# A helical minibinder against an MmcQ/YjbR family protein

The starting design is a 78-residue helical minibinder with no reliably predicted position on its target, an MmcQ/YjbR family DNA-binding protein from Bacteroidota. All structures and outcomes here are a model's predictions, not laboratory measurements.

Target sequence: MDVFYSPYLNFLRQTVEHLPAVTEKLCFETPAFYVNDKLFARIREDGETLVINTEERDKWIEEDPDTFYITDHYLKSKYMLISLSSVKQVTLKELLTRAWKNRAPKKLLKLFEENNE

Starting design: RPMLAAELEKLFDRLRASDISGELRAQLEALQAEFREARERVLLELGLDEGQAAAREIVKEYRERFLRFARENGLDVQ

Co-folded model of the target and the binder:
Amino acid sequence: MDVFYSPYLNFLRQTVEHLPAVTEKLCFETPAFYVNDKLFARIREDGETLVINTEERDKWIEEDPDTFYITDHYLKSKYMLISLSSVKQVTLKELLTRAWKNRAPKKLLKLFEENNE
Amino acid sequence: RPMLAAELEKLFDRLRASDISGELRAQLEALQAEFREARERVLLELGLDEGQAAAREIVKEYRERFLRFARENGLDVQ
Repeated sequence: MDVFYSPYLNFLRQTVEHLPAVTEKLCFETPAFYVNDKLFARIREDGETLVINTEERDKWIEEDPDTFYITDHYLKSKYMLISLSSVKQVTLKELLTRAWKNRAPKKLLKLFEENNE
Repeated sequence: RPMLAAELEKLFDRLRASDISGELRAQLEALQAEFREARERVLLELGLDEGQAAAREIVKEYRERFLRFARENGLDVQ
């Protein structure tokens, strides 16, 4: 349903469009991006915060805690929060690609890497 | 550190909810809507980095206009 709005949503869609087999669905009533039915990123209801799968959360938070952070809810998960009002475009593209890679099936990941050599 | 859009929204919301006239409340609502539309436009029309920078300048502009509105009408902020 179209009650949700974020000025960042079109940018996020454009950023993930080159990644294979991405689907967009609602997760907790906001847009979320999946590969092989596994969540790798979702925008929160404020329209300003992205939840993203990452293996390197401590590194990002240390580099820029005003942009990258967690709350207690995410403490024991492999997700990080990103402030969309301050994250740089180059960094966001890198993080989205890595999140997709973390969740993509091995066969799909191998095809992606072969096509981008 | 620059003021966030959400922080300015809270200032608007608090003043709108205070004991002010209906005419002043309507003027605040119009200013707040104008702020949202201006910020939204730059974020949609520019690339992410440029849009973020322009949006920060819009927050600065509307904070000044908000504070001037409050001052000119004898309203307490915060």

Each round makes one or two replacements in the reference, the best binder so far. While a binder's placement is uncertain, its contacts cannot explain an outcome, and only the chemical change can be described.

## The binder's third helix and the loop before it

In round 1, Arg56→Leu is predicted to weaken binding. A long, positively charged side chain in the third helix gives way to a hydrophobic one, and neither has a dependable partner on the target. The starting design remains the reference.

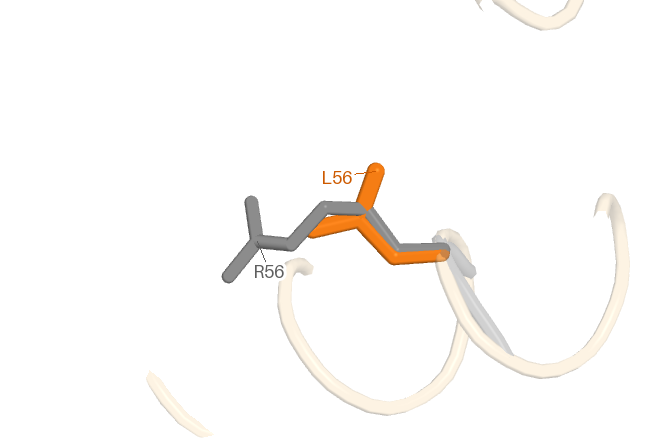
Arg56→Leu, with the old binder overlaid on the new pose and no target residue near enough to draw; close-ups show old side chains in gray, new ones in orange and target residues in blue. Here and below, any dashes link polar atoms that lie close in one sampled model; the text counts only contacts that most of the models share.

Round 2, Gly47→Asp + Gln52→Ile, ranks worse and is dropped. The loop trades flexible glycine for a negative charge, while the third helix gains a branched side chain that cannot form hydrogen bonds. Placement stays uncertain, and the two effects cannot be separated.

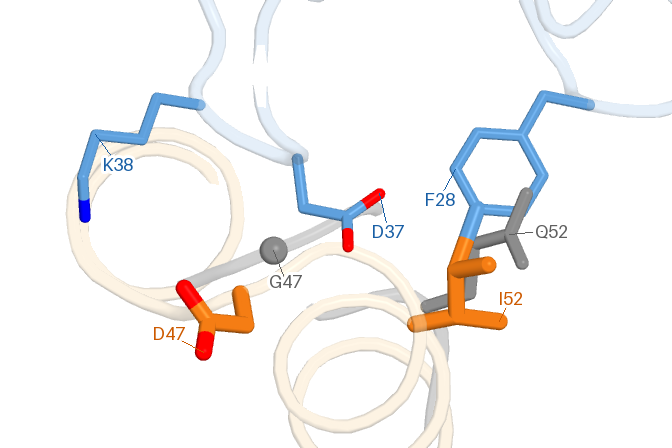
Gly47→Asp + Gln52→Ile, overlaid in the new pose beside target Phe28, Asp37 and Lys38.

With Gly47→Ser + Gln52→Ala in round 3, predicted affinity decreases. Serine is small and alanine generally suits helices, yet this milder pair also leaves the binder without a settled position. Neither is kept.

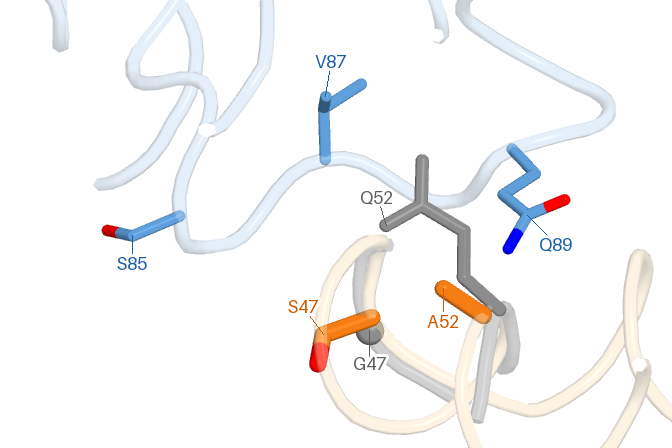
Gly47→Ser + Gln52→Ala, overlaid near target Ser85, Val87 and Gln89.

Round 4 tries Leu48→Arg, which is predicted to be harmful. It puts a charge in place of a hydrophobic side chain at the start of the third helix. No clear binding site emerges, and the leucine stays.

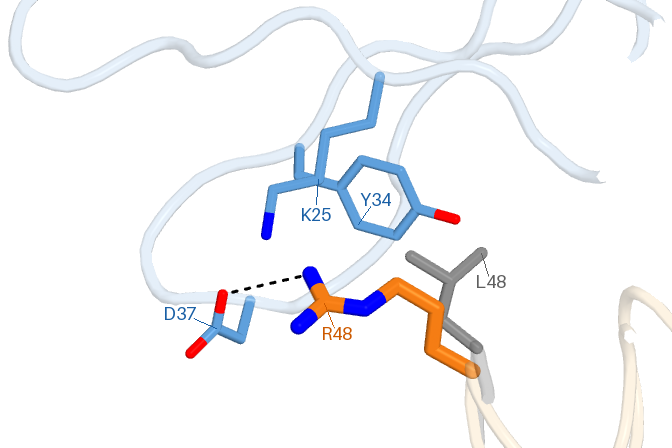
Leu48→Arg, overlaid with target Lys25, Tyr34 and Asp37 in view.

The round 5 variant, Gln52→Glu, is predicted to bind more weakly and is set aside. Glutamate has nearly the shape of glutamine, but its side chain is negative and cannot donate hydrogen bonds. Which difference matters is unclear without a reliable pose.

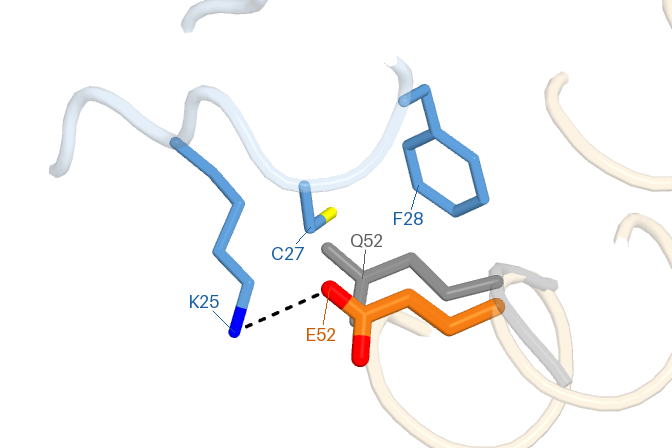
Gln52→Glu, overlaid beside target Lys25, Cys27 and Phe28.

## The binder's N-terminus and its second and third helices

Arg1→Glu + Arg39→Met ranks worse in round 6. The N-terminal charge is reversed and the second helix loses a positive side chain, making the binder more negative. Its placement remains unresolved, and both arginines stay.

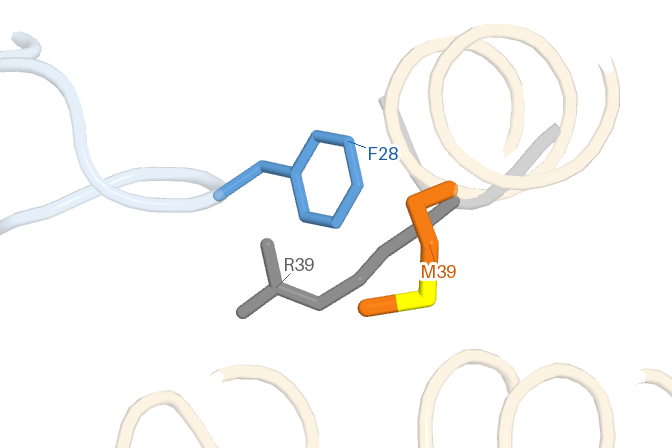
Arg39→Met, overlaid near target Phe28.

In round 7, Asp49→His is predicted to weaken binding. Aspartate often stabilizes the beginning of a helix, so histidine may suit this part of the third helix less well, though no trustworthy pose confirms this. The reference is unchanged.

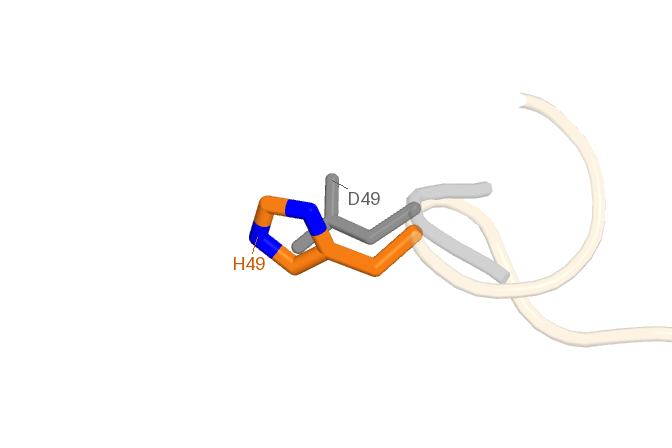
Asp49→His in overlay, with no target residue within drawing distance.

Round 8 makes Gln52→Lys, and predicted affinity decreases. Neither a positive nor a negative charge at this position improves on the neutral amide or settles the binder's position, so glutamine is retained.

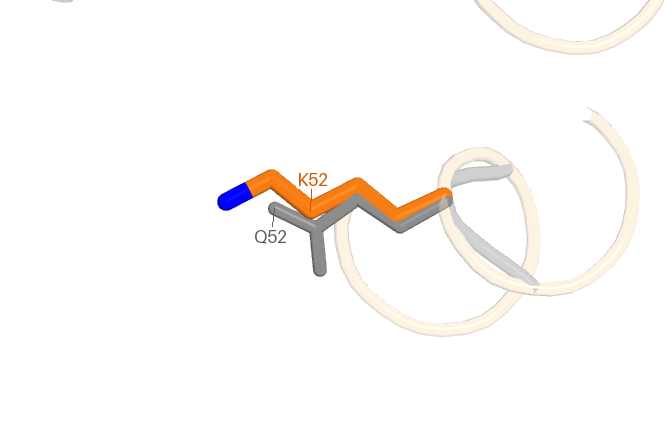
Gln52→Lys in overlay, with no target residue close enough to show.

Leu43→Arg + Gln52→Ser, in round 9, is predicted to be harmful and is discarded. The second helix exchanges a hydrophobic group for a charge, and the third gets a shorter polar side chain. Either could be responsible, and no firm contacts distinguish them.

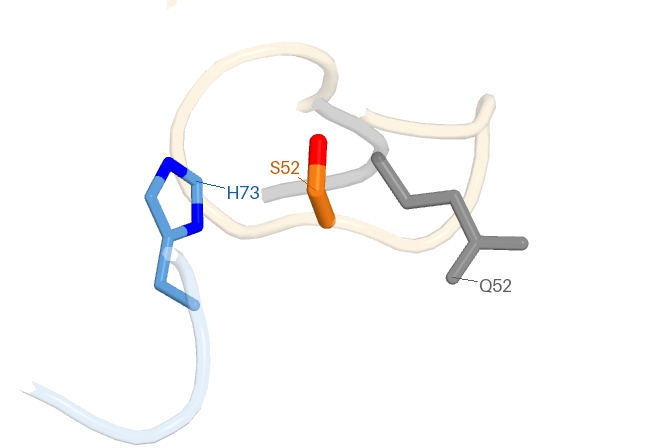
Gln52→Ser, overlaid beside target His73.

With Arg1→Asn in round 10, the design is predicted to bind more weakly. The first side chain becomes shorter and neutral, but the pose is still too uncertain to suggest a cause. Arginine stays.

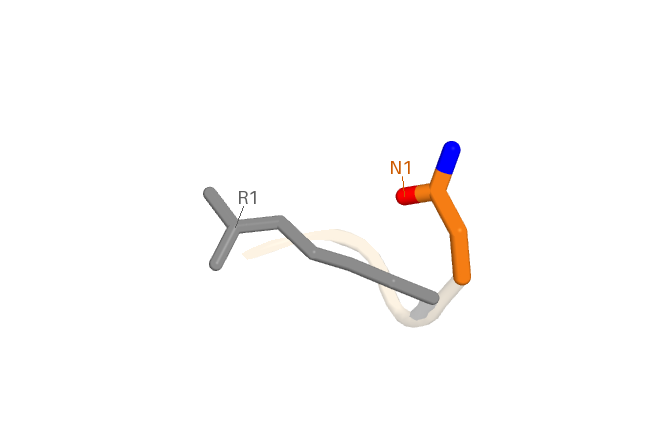
Arg1→Asn in overlay, with no target residue near enough to appear.

Round 11, Leu43→Trp + Leu48→Trp, ranks worse. Tryptophans offer the second and third helices more hydrophobic surface, but their rigid rings also need more room. The added bulk yields no dependable placement, and the starting design is still the reference.

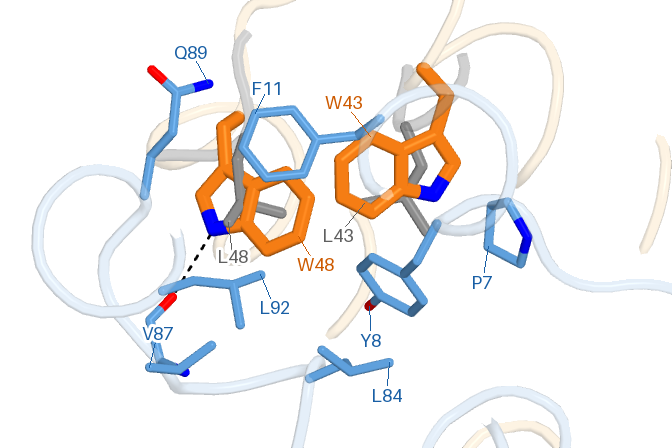
Leu43→Trp + Leu48→Trp with target Pro7, Tyr8, Phe11, Leu84, Val87, Gln89 and Leu92.

In round 12, Leu4→Thr is predicted to strengthen binding greatly, and this variant becomes the reference. The binder now takes a defined position, with its second helix against target Pro7 and the start of its third against target Lys88, Gln89 and Leu92.

Binder Thr4, in the N-terminal loop, makes no consistent contact with the target, so direct contacts do not explain the gain. Threonine can cap the start of a helix and tolerates water better than leucine. It may therefore help organize this end of the binder.

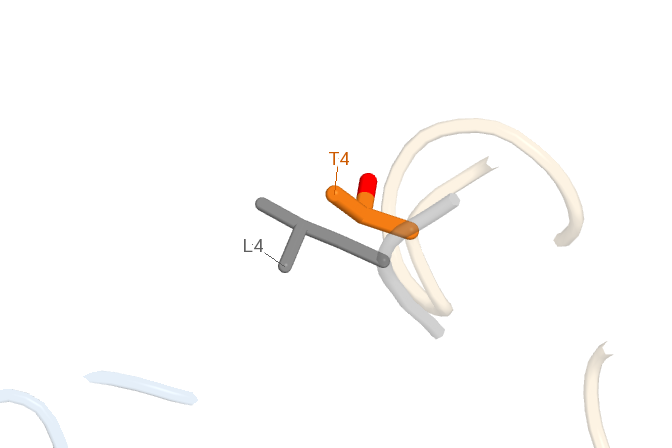
Leu4→Thr in overlay, with no target residue within drawing distance.

## The surface around target Pro7 and Gln89

Round 13 brings Arg39→His + Asp49→Glu, and predicted affinity decreases. In the reference, binder Arg39 rests against target Pro7 and forms a salt bridge with target Glu48. Histidine keeps the proline contact but loses the bridge. Binder Glu49, like the aspartate before it, lies against target Lys88 and Gln89 and hydrogen-bonds to the latter's backbone.

Nearby, binder Leu48 loses contact with target Leu92. The lost interactions may contribute, but neither replacement can be blamed alone, and neither is carried forward.

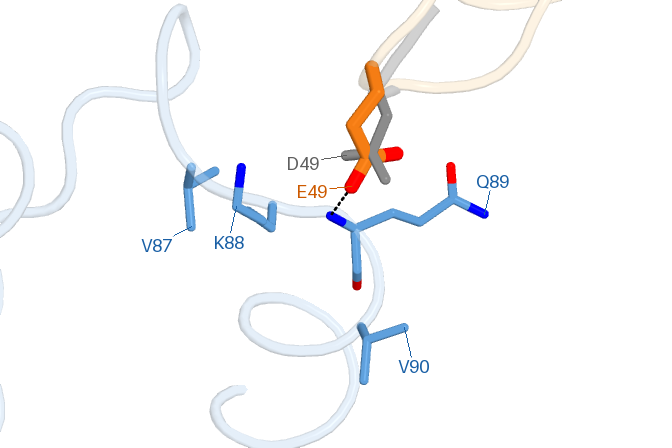
Asp49→Glu with target Val87, Lys88, Gln89 and Val90.

The round 14 variant, Arg39→Val, is predicted to bind more tightly and becomes the reference. Valine also keeps the contact with target Pro7 and gives up the salt bridge. This time, target Glu48 finds other partners: binder Thr4 hydrogen-bonds to it, and both Thr4 and binder Ala6 sit against it.

A compact hydrophobic side chain suits a proline ring, and removing the long arginine may let the binder's N-terminal region approach. Since histidine and valine both lose the bridge, that loss alone is a poor guide to the outcome.

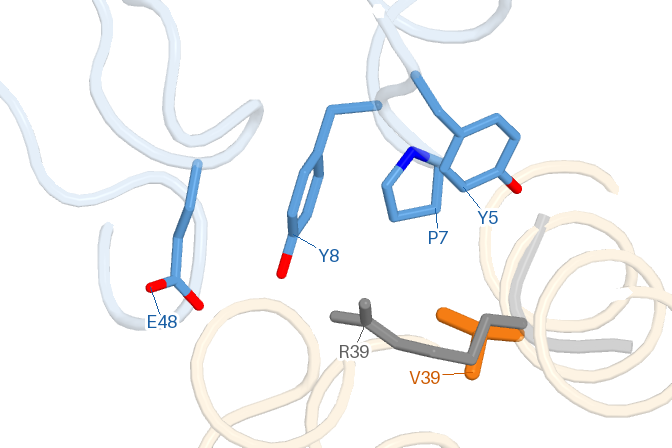
Arg39→Val with target Tyr5, Pro7, Tyr8 and Glu48.

## The patch around target Phe11

In round 15, Leu48→Gln is predicted to be very harmful and is rejected. Binder Leu48 nestles among target Tyr8, Phe11, Val87, Gln89 and Leu92, while its backbone hydrogen-bonds to Gln89. With glutamine, the binder adopts a different pose. The new residue meets target Lys25, Tyr34 and Asp37, hydrogen-bonding to Lys25 and, through its backbone, to Asp37.

Burying an amide in the original, largely nonpolar patch would probably be costly. Hydrogen bonds at another site do not appear to make up for losing a hydrophobic anchor.

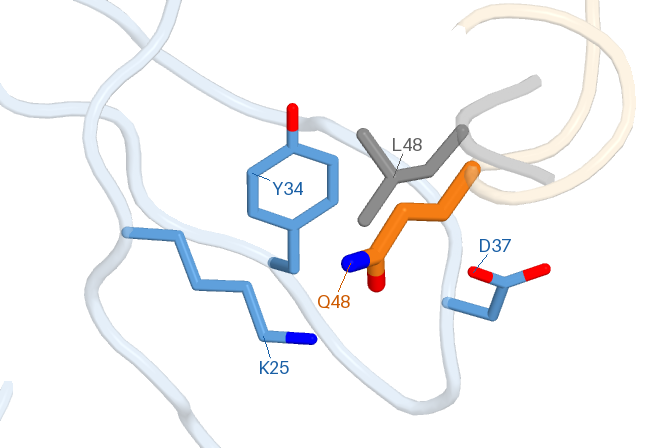
Leu48→Gln, with the old binder overlaid on the new pose beside target Lys25, Tyr34 and Asp37.

Round 16, Lys10→Ala + Leu44→Ala, is predicted to be helpful, and both replacements join the reference. Position 10, in the binder's first helix, has no lasting target contact as either residue. In the second helix, Leu44 touches target Asn10 and Phe11, and alanine gives up those contacts. Meanwhile, binder Glu40 switches its hydrogen bond from target Asn10 to target Tyr5 and settles against that tyrosine.

Trimming the leucine may let the second helix seat better, and both alanines may favor helical structure. Because they arrive together, the credit belongs to the pair.

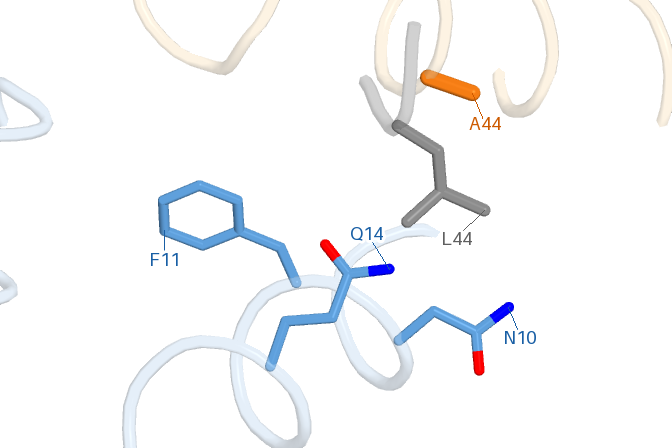
Leu44→Ala with target Asn10, Phe11 and Gln14.

## The polar edge at target Glu48 and Ser85

With Thr4→His in round 17, predicted affinity decreases sharply, so threonine stays. In the reference, binder Thr4 touches target Glu48 and Ser85 and hydrogen-bonds to the glutamate. Histidine keeps only the serine contact and forms its hydrogen bond there. Elsewhere, binder Leu48 loses contact with target Val87, suggesting that the larger ring disturbs how the whole binder sits. Threonine far outranks both leucine and histidine in their respective comparisons, which points to a preference for a small polar side chain.

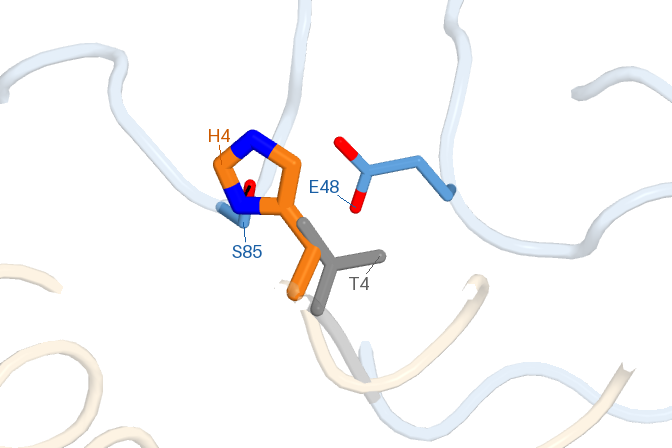
Thr4→His with target Glu48 and Ser85.

## The whole interface

The best design overall comes from round 16 and carries Leu4→Thr + Lys10→Ala + Arg39→Val + Leu44→Ala. It ranks far better than the start, and its interface is predicted with confidence.

Final design: RPMTAAELEALFDRLRASDISGELRAQLEALQAEFREAVERVLAELGLDEGQAAAREIVKEYRERFLRFARENGLDVQ

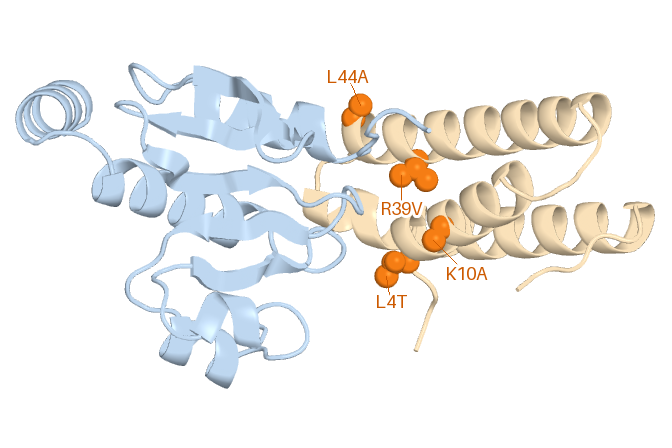
The final complex, with the target in pale blue, the binder in pale orange and side chains that differ from the start as orange spheres.

The predictions favor a hydrophobic center built from modestly sized side chains. Binder Leu48 fits against target Tyr8, Phe11, Val87 and Gln89, binder Leu43 covers target Pro7 and Tyr8, and binder Val39 adjoins the same proline. Alanines at binder positions 10 and 44 are favored together, although neither steadily touches the target.

Around this center, the predictions favor well-placed polar groups. Binder Thr4 and the backbone of Ala6 hydrogen-bond to target Glu48, while binder Glu40 and the backbone of Arg36 do so to target Tyr5. Binder Asp49 reaches the backbone of target Gln89, and binder Gln52 the backbones of target Leu84 and Val87. That role may explain the preference for a neutral amide at position 52, although all its alternatives are tested in designs of uncertain placement. Target Asp2 forms a salt bridge with binder Arg16 but also lies near binder Asp13, a possible repulsion that no round tests.

The predictions argue against polar or charged residues at binder position 48, larger side chains such as leucine or histidine at position 4, a charge at position 52, and paired tryptophans at positions 43 and 48.